Scientist: An arginine stands out in a loop beside the exposed strands of this site, on a gamma-butyrobetaine hydroxylase-like N-terminal domain-containing protein from Chloroflexota.

The target sequence is: MMNNYLVPVSFLLDEEKRQLILTWSDEHESLHNWETLRWACPCAWCAGEGGQPGMLQSRQSLTSEETTLDNLQPVGRYGLTPIWEDGHKTGIYTFEKLRAMCECDECKKNASQAERYPKR

The starting minibinder, 86 residues long, is: QLLDFNITKYYEDDGELRYVATNAIKGKTSEEIKKELKEKKKEIIKEVEKKLKKKGLEEYEPFLTIIIGKKDGYSYIKVVLRKKKN

Modelled complex:
Amino acid sequence: MMNNYLVPVSFLLDEEKRQLILTWSDEHESLHNWETLRWACPCAWCAGEGGQPGMLQSRQSLTSEETTLDNLQPVGRYGLTPIWEDGHKTGIYTFEKLRAMCECDECKKNASQAERYPKR
Amino acid sequence: QLLDFNITKYYEDDGELRYVATNAIKGKTSEEIKKELKEKKKEIIKEVEKKLKKKGLEEYEPFLTIIIGKKDGYSYIKVVLRKKKN
């Protein structure tokens, strides 16, 4: 009844636009550019763990292979693992993280307004 | 054919056995397929459940749809299957 669960309904992997598009149970569509997803990879190698810096923290740019998304695999009932052309497949992105990362114009505008309009 | 699904096995990294119902369609955009899948949701569920029954996998149900639009004009549909809850 109430659609307060963050439950995806479908994933669209669009090679032409290099976007991942999720449709959610509340009918929202979240848009995720492939490069932005790779930069946000939460795995220990990319993001670091236990006080160790991640390998992507020092990078200035990523290669085409590192940002080309070949496939997706669901993980449990709570997330998915992107499978990248460079063979990387260790990042588990929760559905909550993916919803929070939405890059659509509406979500960008709302987040930008909340952050960019100081209390003056 | 939009409803012509095949049930295949796959594994997660932890080795847990999972299933997916797959189809590949040429000549339609991924957006067109998304629209048709929404319009034919009940028919798709019935067809996938029918194939699950034939394979003895009645404890599984459709969970999530993945559409992969390739530049070559193919779109791949993957309906991820999960065990039913009690």

How do they meet?

Colleague: The binder's third strand pairs with the target's backbone from Val9 to Glu15, while its side chains reach the target's Phe11, Leu72, Pro74 and that arginine, Arg77. Every structure and binding outcome here is a computer prediction, not a measurement. Each mutant is built on and compared with the reference, the best design so far.

Scientist: What do F63Y and T65I do together?

Colleague: In the binder's third strand, Phe63 rests against target Arg77, and Thr65 pairs with the backbone of target Val9 and Phe11. Computed binding goes up, and this becomes the reference. Tyr63 hydrogen-bonds to the backbone of target Gly76, while Ile65 keeps only the Phe11 pairing. Binder Tyr10 gains hydrogen bonds to target Asn71 and Leu72, and binder Tyr11 meets target Gln73. The added hydroxyl may help, but this mutant cannot separate the mutations.

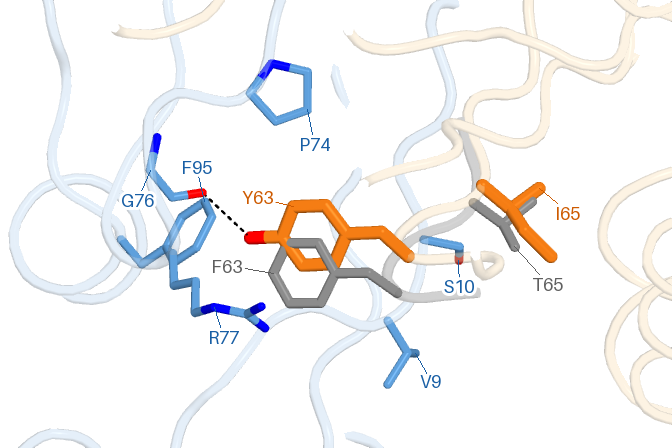
F63Y and T65I near target Val9, Gly76 and Arg77, with old side chains gray, new ones orange and target residues blue. Dashes in these pictures mark polar contacts in a single prediction; the text counts only contacts that most of the models share.

Scientist: And R82V, in the fourth strand?

Colleague: Binder Arg82 lies against target Arg77, positive beside positive. The predicted gain is large, so R82V joins the reference. Valine only grazes Arg77, binder Tyr63 trades its Gly76 bond for contact with that arginine, and binder Ile65 pairs with target Val9. Relief of charge repulsion is the likely reason.

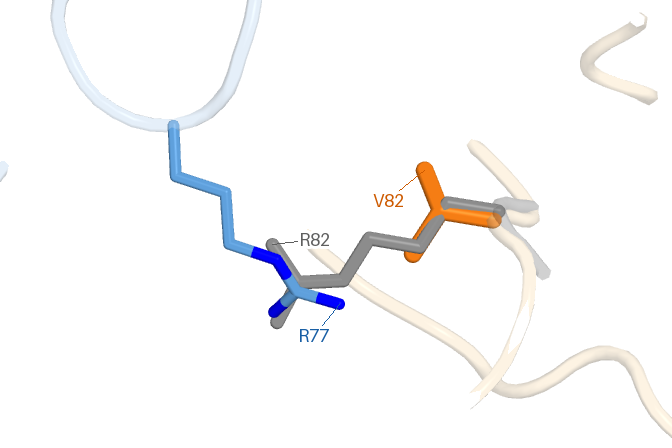
R82V beside target Arg77.

Scientist: What about K70V?

Colleague: Binder Lys70, at the end of the third strand, only brushes target Glu15. The mutant ranks about the same, and the reference stays. Valine is similarly peripheral, which may explain the tolerance, although binder Lys71 loses its backbone hydrogen bond to Glu15.

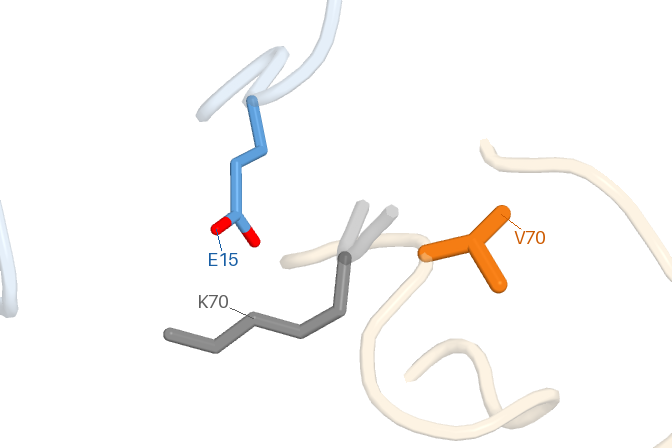
K70V beside target Glu15.

Scientist: How does D13I fare with K78N?

Colleague: Asp13, in the binder's first strand, touches target Val75 and hydrogen-bonds to the backbone of Gly76. Lys78, in its fourth, scarcely reaches target Asn71. The pair ranks far lower and is dropped. Ile13 contacts target Ile92 instead, Asn78 has no stable partner, and binder Tyr10 loses its hydrogen bonds. Losing aspartate's polar contact may contribute, though either mutation could be responsible.

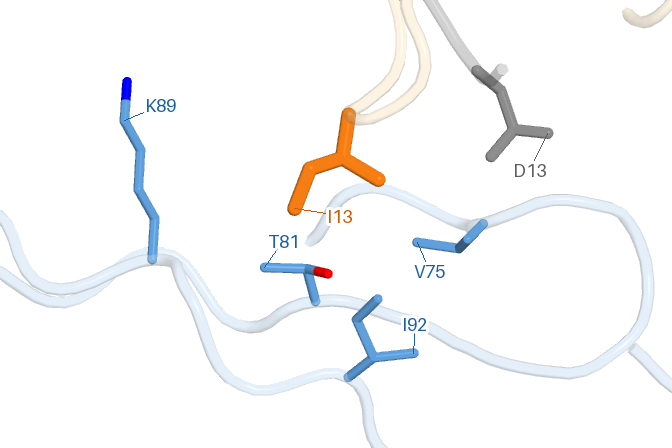
D13I near target Val75 and Ile92, with the old binder overlaid on the new pose.

Scientist: Suppose the mutations are L64T and K83D.

Colleague: Binder Leu64 nestles against target Phe11 and Pro74, while binder Lys83, in the fourth strand, skims target Arg77. Computed binding goes down sharply, so neither is kept. Thr64 bonds to the backbone of target Val9 and retains Phe11 but leaves Pro74. The backbone of Asp83 bonds to Arg77. These polar contacts may be poor compensation for leucine's nonpolar bulk, but the effects are entangled.

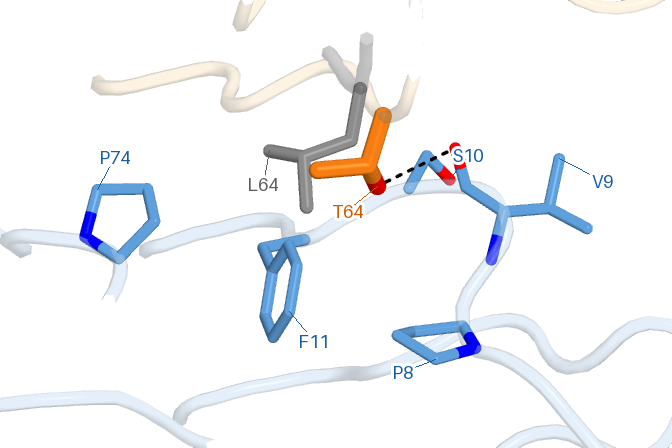
L64T among target Val9, Phe11 and Pro74.

Scientist: What happens with K34L, in the first helix?

Colleague: Binder Lys34 leans on target Leu12 and forms a salt bridge with target Glu29. There is a large predicted loss, and lysine stays. Leucine makes only glancing contact with target Ser10 and Leu12, and binder Arg18 ends up near the like charge of target Arg77. The salt bridge probably helps hold the binder in position.

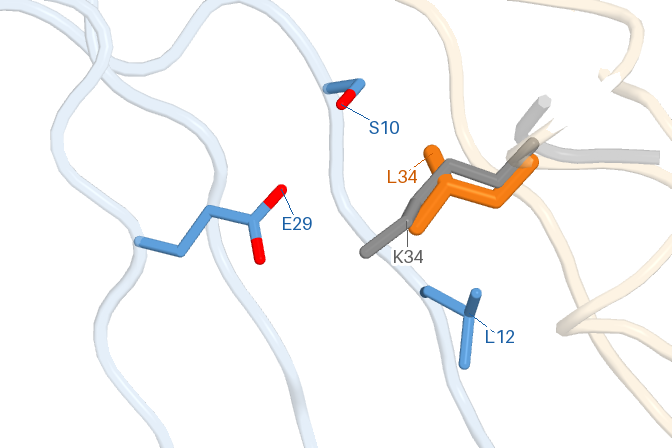
K34L with target Ser10, Leu12 and Glu29.

Scientist: And I68D with K71D?

Colleague: Binder Ile68 covers target Leu13. In the following loop, Lys71 lies along target Glu15 and Glu16, its backbone bonded to Glu15. This mutant ranks much lower and is set aside. Asp68 hardly reaches Leu13, and Asp71 hardly reaches Glu15. Carboxylates plausibly suit neither a nonpolar neighbor nor an acidic loop, though their separate costs are unknown.

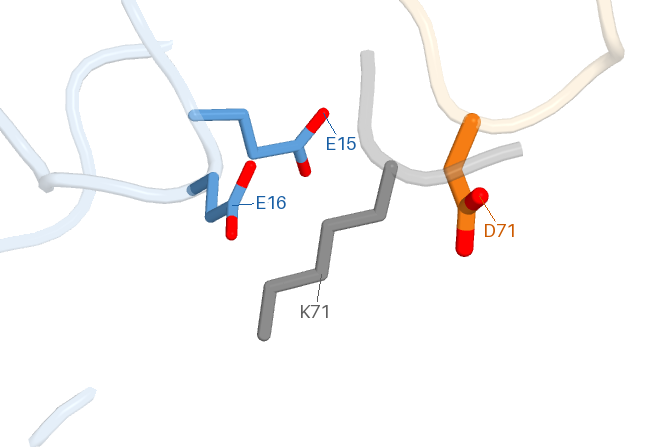
K71D near target Glu15 and Glu16.

Scientist: What does the reversal Y63F show?

Colleague: Binder Tyr63 currently sits against target Arg77. Without its hydroxyl, computed binding goes down steeply, so tyrosine is retained. Phenylalanine still contacts Arg77, and the only contact lost is binder Tyr10's hydrogen bond to target Asn71. Tyrosine therefore matters in this background, but the contacts don't explain why it matters so much.

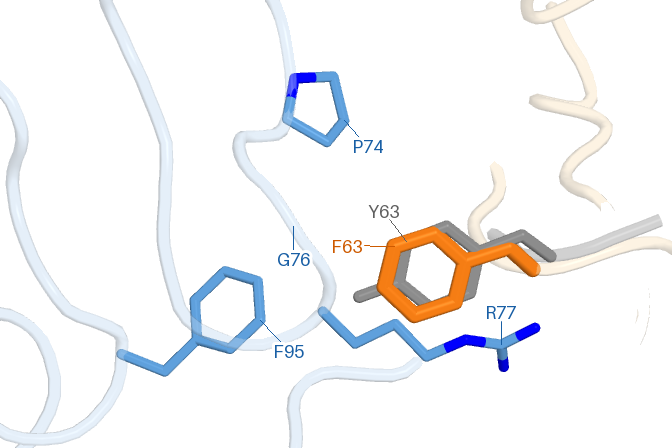
Y63F among target Pro74, Gly76, Arg77 and Phe95.

Scientist: How about K71A?

Colleague: That trims the binder side chain lying along target Glu15 and Glu16. Computed binding is essentially unchanged, as is the reference. Alanine keeps the backbone bond to Glu15, and binder Lys70 picks up a salt bridge with that glutamate, perhaps covering for its neighbor.

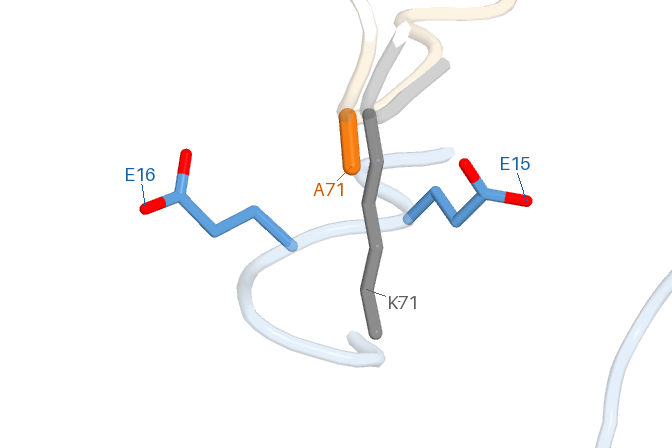
K71A beside target Glu15 and Glu16.

Scientist: What comes of R18K, in the second strand?

Colleague: Binder Arg18 hydrogen-bonds to the target's backbone at Pro74 and Gly76. The mutant ranks lower and is not kept. Lysine finds no lasting contact, and binder Ile65 loses its pairing with target Val9. Charge alone seems insufficient: arginine's broad guanidinium group can span backbone carbonyls more readily than lysine's amine.

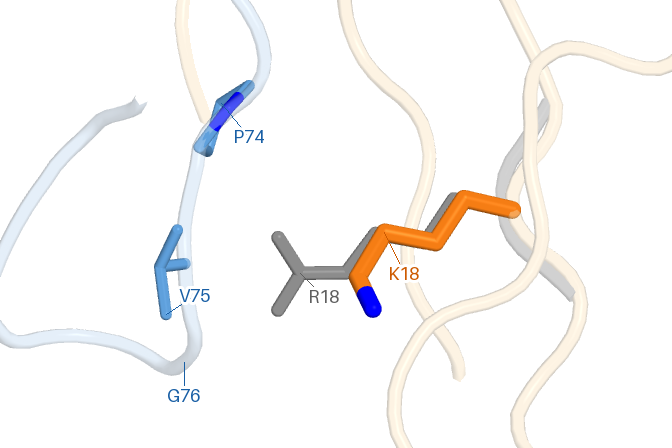
R18K near target Pro74, Val75 and Gly76.

Scientist: And D13E?

Colleague: Binder Asp13 meets target Val75 and the backbone of Gly76. Lengthening it brings a predicted loss, so aspartate remains. Glutamate makes no persistent contact, binder Arg18 lets go of target Pro74, and binder Tyr10 of target Asn71. With the charge preserved, the likely problem is fit.

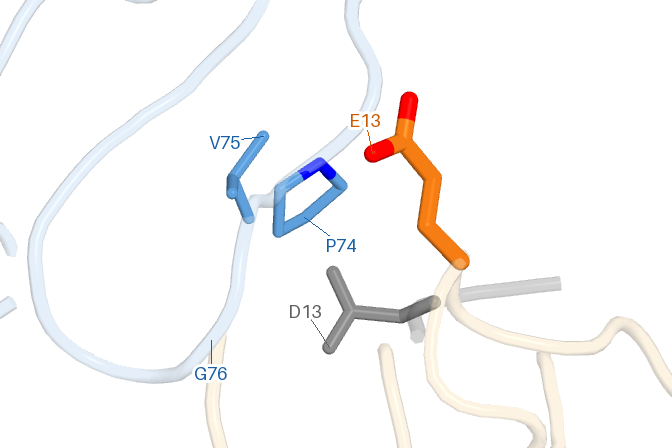
D13E near target Pro74, Val75 and Gly76.

Scientist: Where does K70I with K71E rank?

Colleague: Binder Lys70 is at the fringe of target Glu15, while Lys71 contacts both Glu15 and Glu16. The pair ranks far lower and is discarded. Ile70 has no regular partner, and Glu71 lies against the like charge of Glu16. Since valine at 70 and alanine at 71 are each tolerated, I suspect repulsion more than the missing lysines, although K71E is not isolated.

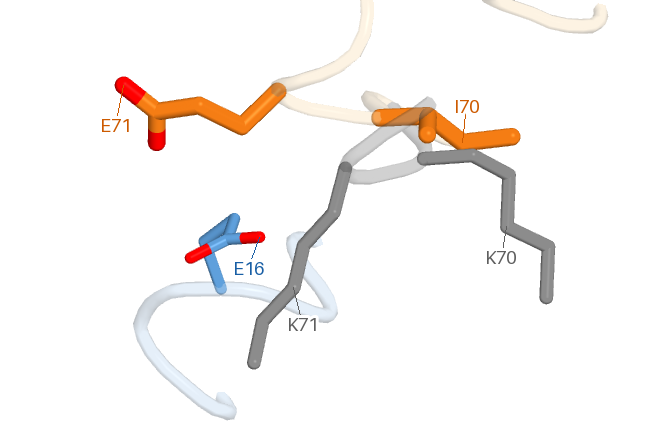
K71E and K70I with target Glu16, the old binder superimposed on the new pose.

Scientist: What about I66N together with K78R?

Colleague: Binder Ile66 fits against target Phe11 and Leu72, and binder Lys78 just reaches target Asn71. The predicted loss is large, leaving the reference as it is. Asn66 keeps Phe11 but loses Leu72, Arg78 remains marginal, and binder Gly69 stops pairing with target Glu15. A polar amide on a nonpolar patch is a plausible cause, with arginine's share unresolved.

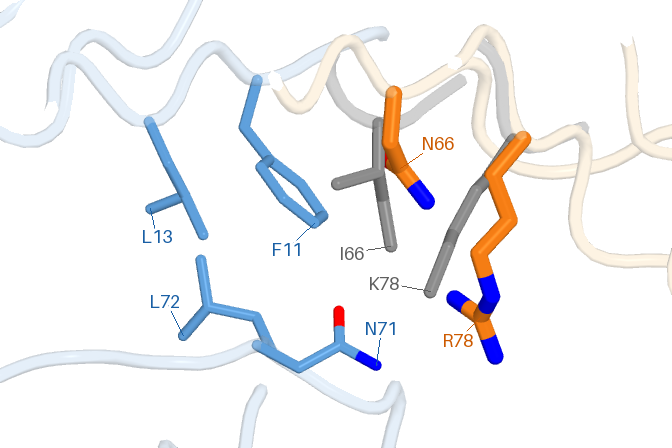
I66N and K78R with target Phe11, Leu13, Asn71 and Leu72.

Scientist: And D13M with I67W?

Colleague: Binder Asp13 holds target Val75 and Gly76. Binder Ile67 pairs with the backbone of target Phe11 and Leu13 and touches Leu12. Computed binding goes down a long way, and neither carries forward. Tryptophan preserves isoleucine's contacts, whereas Met13 disengages and binder Tyr10 loses its hydrogen bonds. That fits the other replacements of Asp13, without clearing the bulky tryptophan.

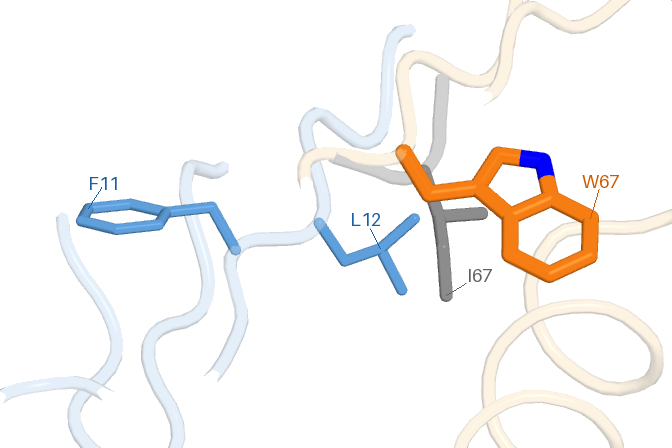
I67W beside target Phe11 and Leu12.

Scientist: What does G69K do?

Colleague: Gly69, in the binder's third strand, pairs with the backbone of target Leu13 and Glu15. The mutant ranks higher and becomes the reference. Lysine keeps that pairing and lies against target Asp14. Binder Ser30 also bonds to Asp14, and binder Lys70 forms a salt bridge with Glu15, although binder Ile68 leaves Leu13. Added contact and positive charge probably suit this acidic stretch.

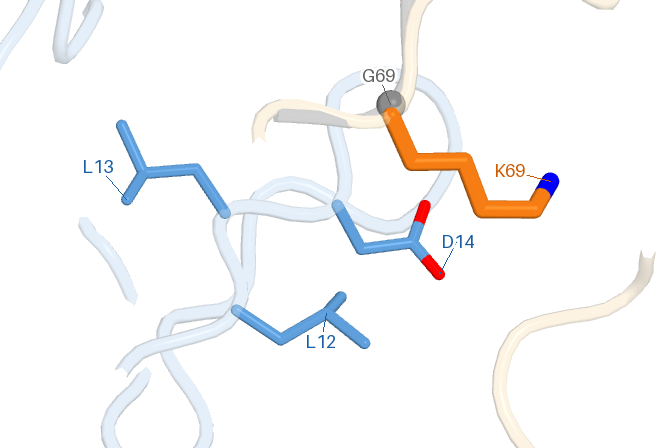
G69K with target Leu12, Leu13 and Asp14.

Scientist: How does I67N compare with that?

Colleague: Binder Ile67 still rests on target Leu12, between its backbone bonds to Phe11 and Leu13. Computed binding goes down, so isoleucine stays. Asparagine retains those contacts, while binder Lys70 sits less snugly against target Glu15. The contacts explain little, but an amide is presumably a poorer partner for leucine.

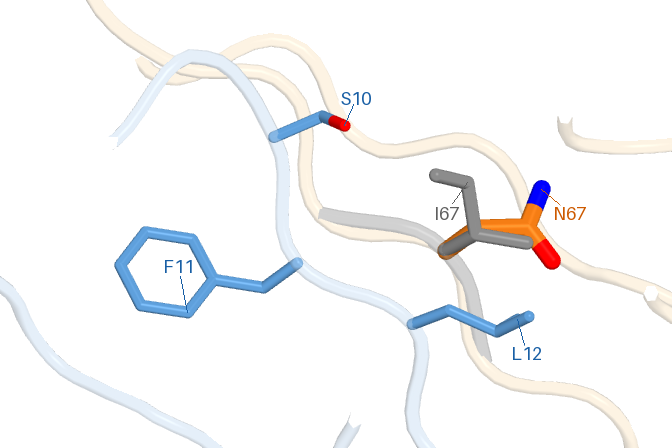
I67N beside target Ser10, Phe11 and Leu12.

Scientist: What follows from L64K and K71R?

Colleague: Binder Leu64 contacts target Phe11 and Pro74, and binder Lys71 contacts target Glu15 and Glu16. The result is a large predicted loss, and both mutations are dropped. No reliable bound arrangement emerges, so new contacts cannot be described. Burying a charge at 64 is the likelier difficulty, consistent with the mutant containing L64T, but neither mutant isolates that position.

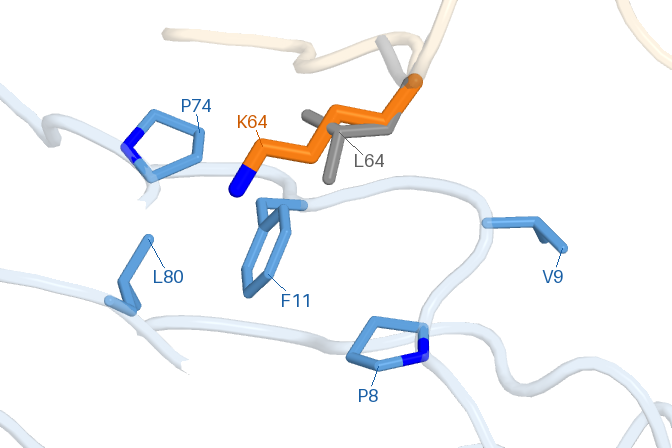
L64K near target Phe11 and Pro74, with the mutant overlaid on the earlier design's pose.

Scientist: And Y11T, in the first strand?

Colleague: Binder Tyr11 lies across target Gln73 and Pro74 and hydrogen-bonds to the latter's backbone. Threonine ranks lower and is not adopted. It makes no sustained contact, binder Tyr10 loses its hydrogen bonds, and binder Asp13 leaves target Val75. It is probably too short to replace the ring and its hydroxyl.

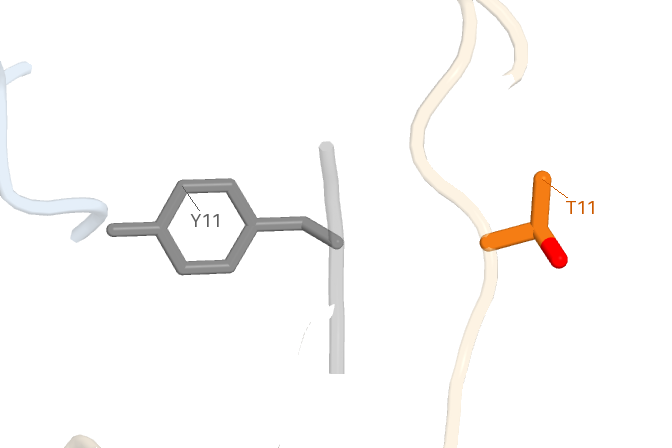
Y11T with the old binder overlaid on the new pose and no target residue near enough to draw.

Scientist: What about R18E?

Colleague: Binder Arg18 donates hydrogen bonds to the target's Pro74 and Gly76 backbone. Reversing its charge gives a predicted loss, and the reference stands. Glutamate has no stable contact, and binder Tyr10 and Tyr11 lose contacts along target Asn71 to Gln73. A carboxylate cannot donate those bonds, and with lysine also ranking lower, arginine's geometry appears important.

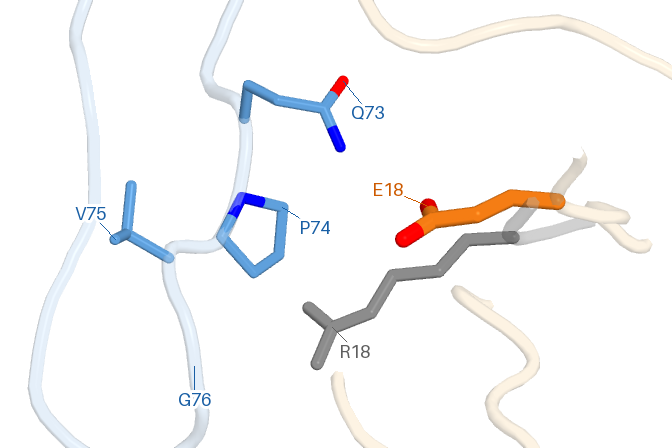
R18E near target Gln73, Pro74, Val75 and Gly76.

Scientist: Which design is best overall?

Colleague: The one carrying F63Y, T65I, R82V and G69K. It ranks far higher than the start, and its interface is predicted with confidence.

Its sequence is: QLLDFNITKYYEDDGELRYVATNAIKGKTSEEIKKELKEKKKEIIKEVEKKLKKKGLEEYEPYLIIIIKKKDGYSYIKVVLVKKKN

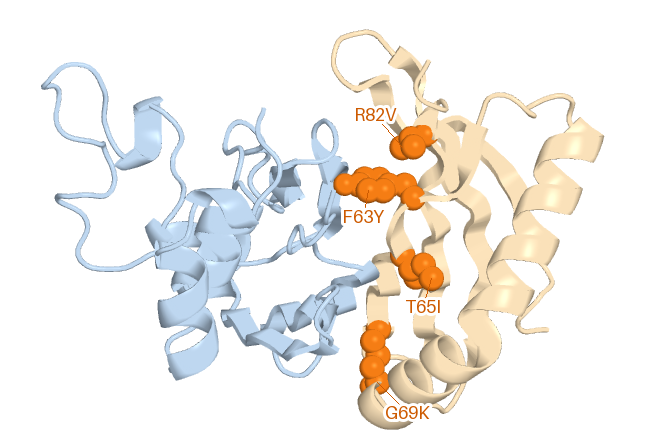
The final complex, with the target pale blue, the binder pale orange and side chains that differ from the start as orange spheres.

Scientist: So what does this target want from a binder?

Colleague: The predictions favor a strand whose backbone, at binder positions 65, 67 and 69, pairs with target Val9 through Glu15. They favor nonpolar side chains along it: Ile67 against target Leu12 and, on evidence from paired mutations only, Leu64 and Ile66 around target Phe11.

Along the target's Asn71 to Arg77 stretch, they favor specific shapes: the binder's hydrogen-bonding Tyr10 and Tyr11, its short Asp13, its Arg18 reaching the backbone, and tyrosine over phenylalanine at 63. Even conservative swaps at 13, 18 and 63 lower computed binding.

For charge, they favor binder Lys34 opposite target Glu29, binder Lys69 beside target Asp14, and a neutral valine at 82 near target Arg77. Binder positions 70 and 71 each tolerate a small neutral replacement. What they suggest avoiding is an arginine crowding Arg77, acidic side chains facing the target's Glu15 and Glu16, and polar groups on the nonpolar patches along the paired strand.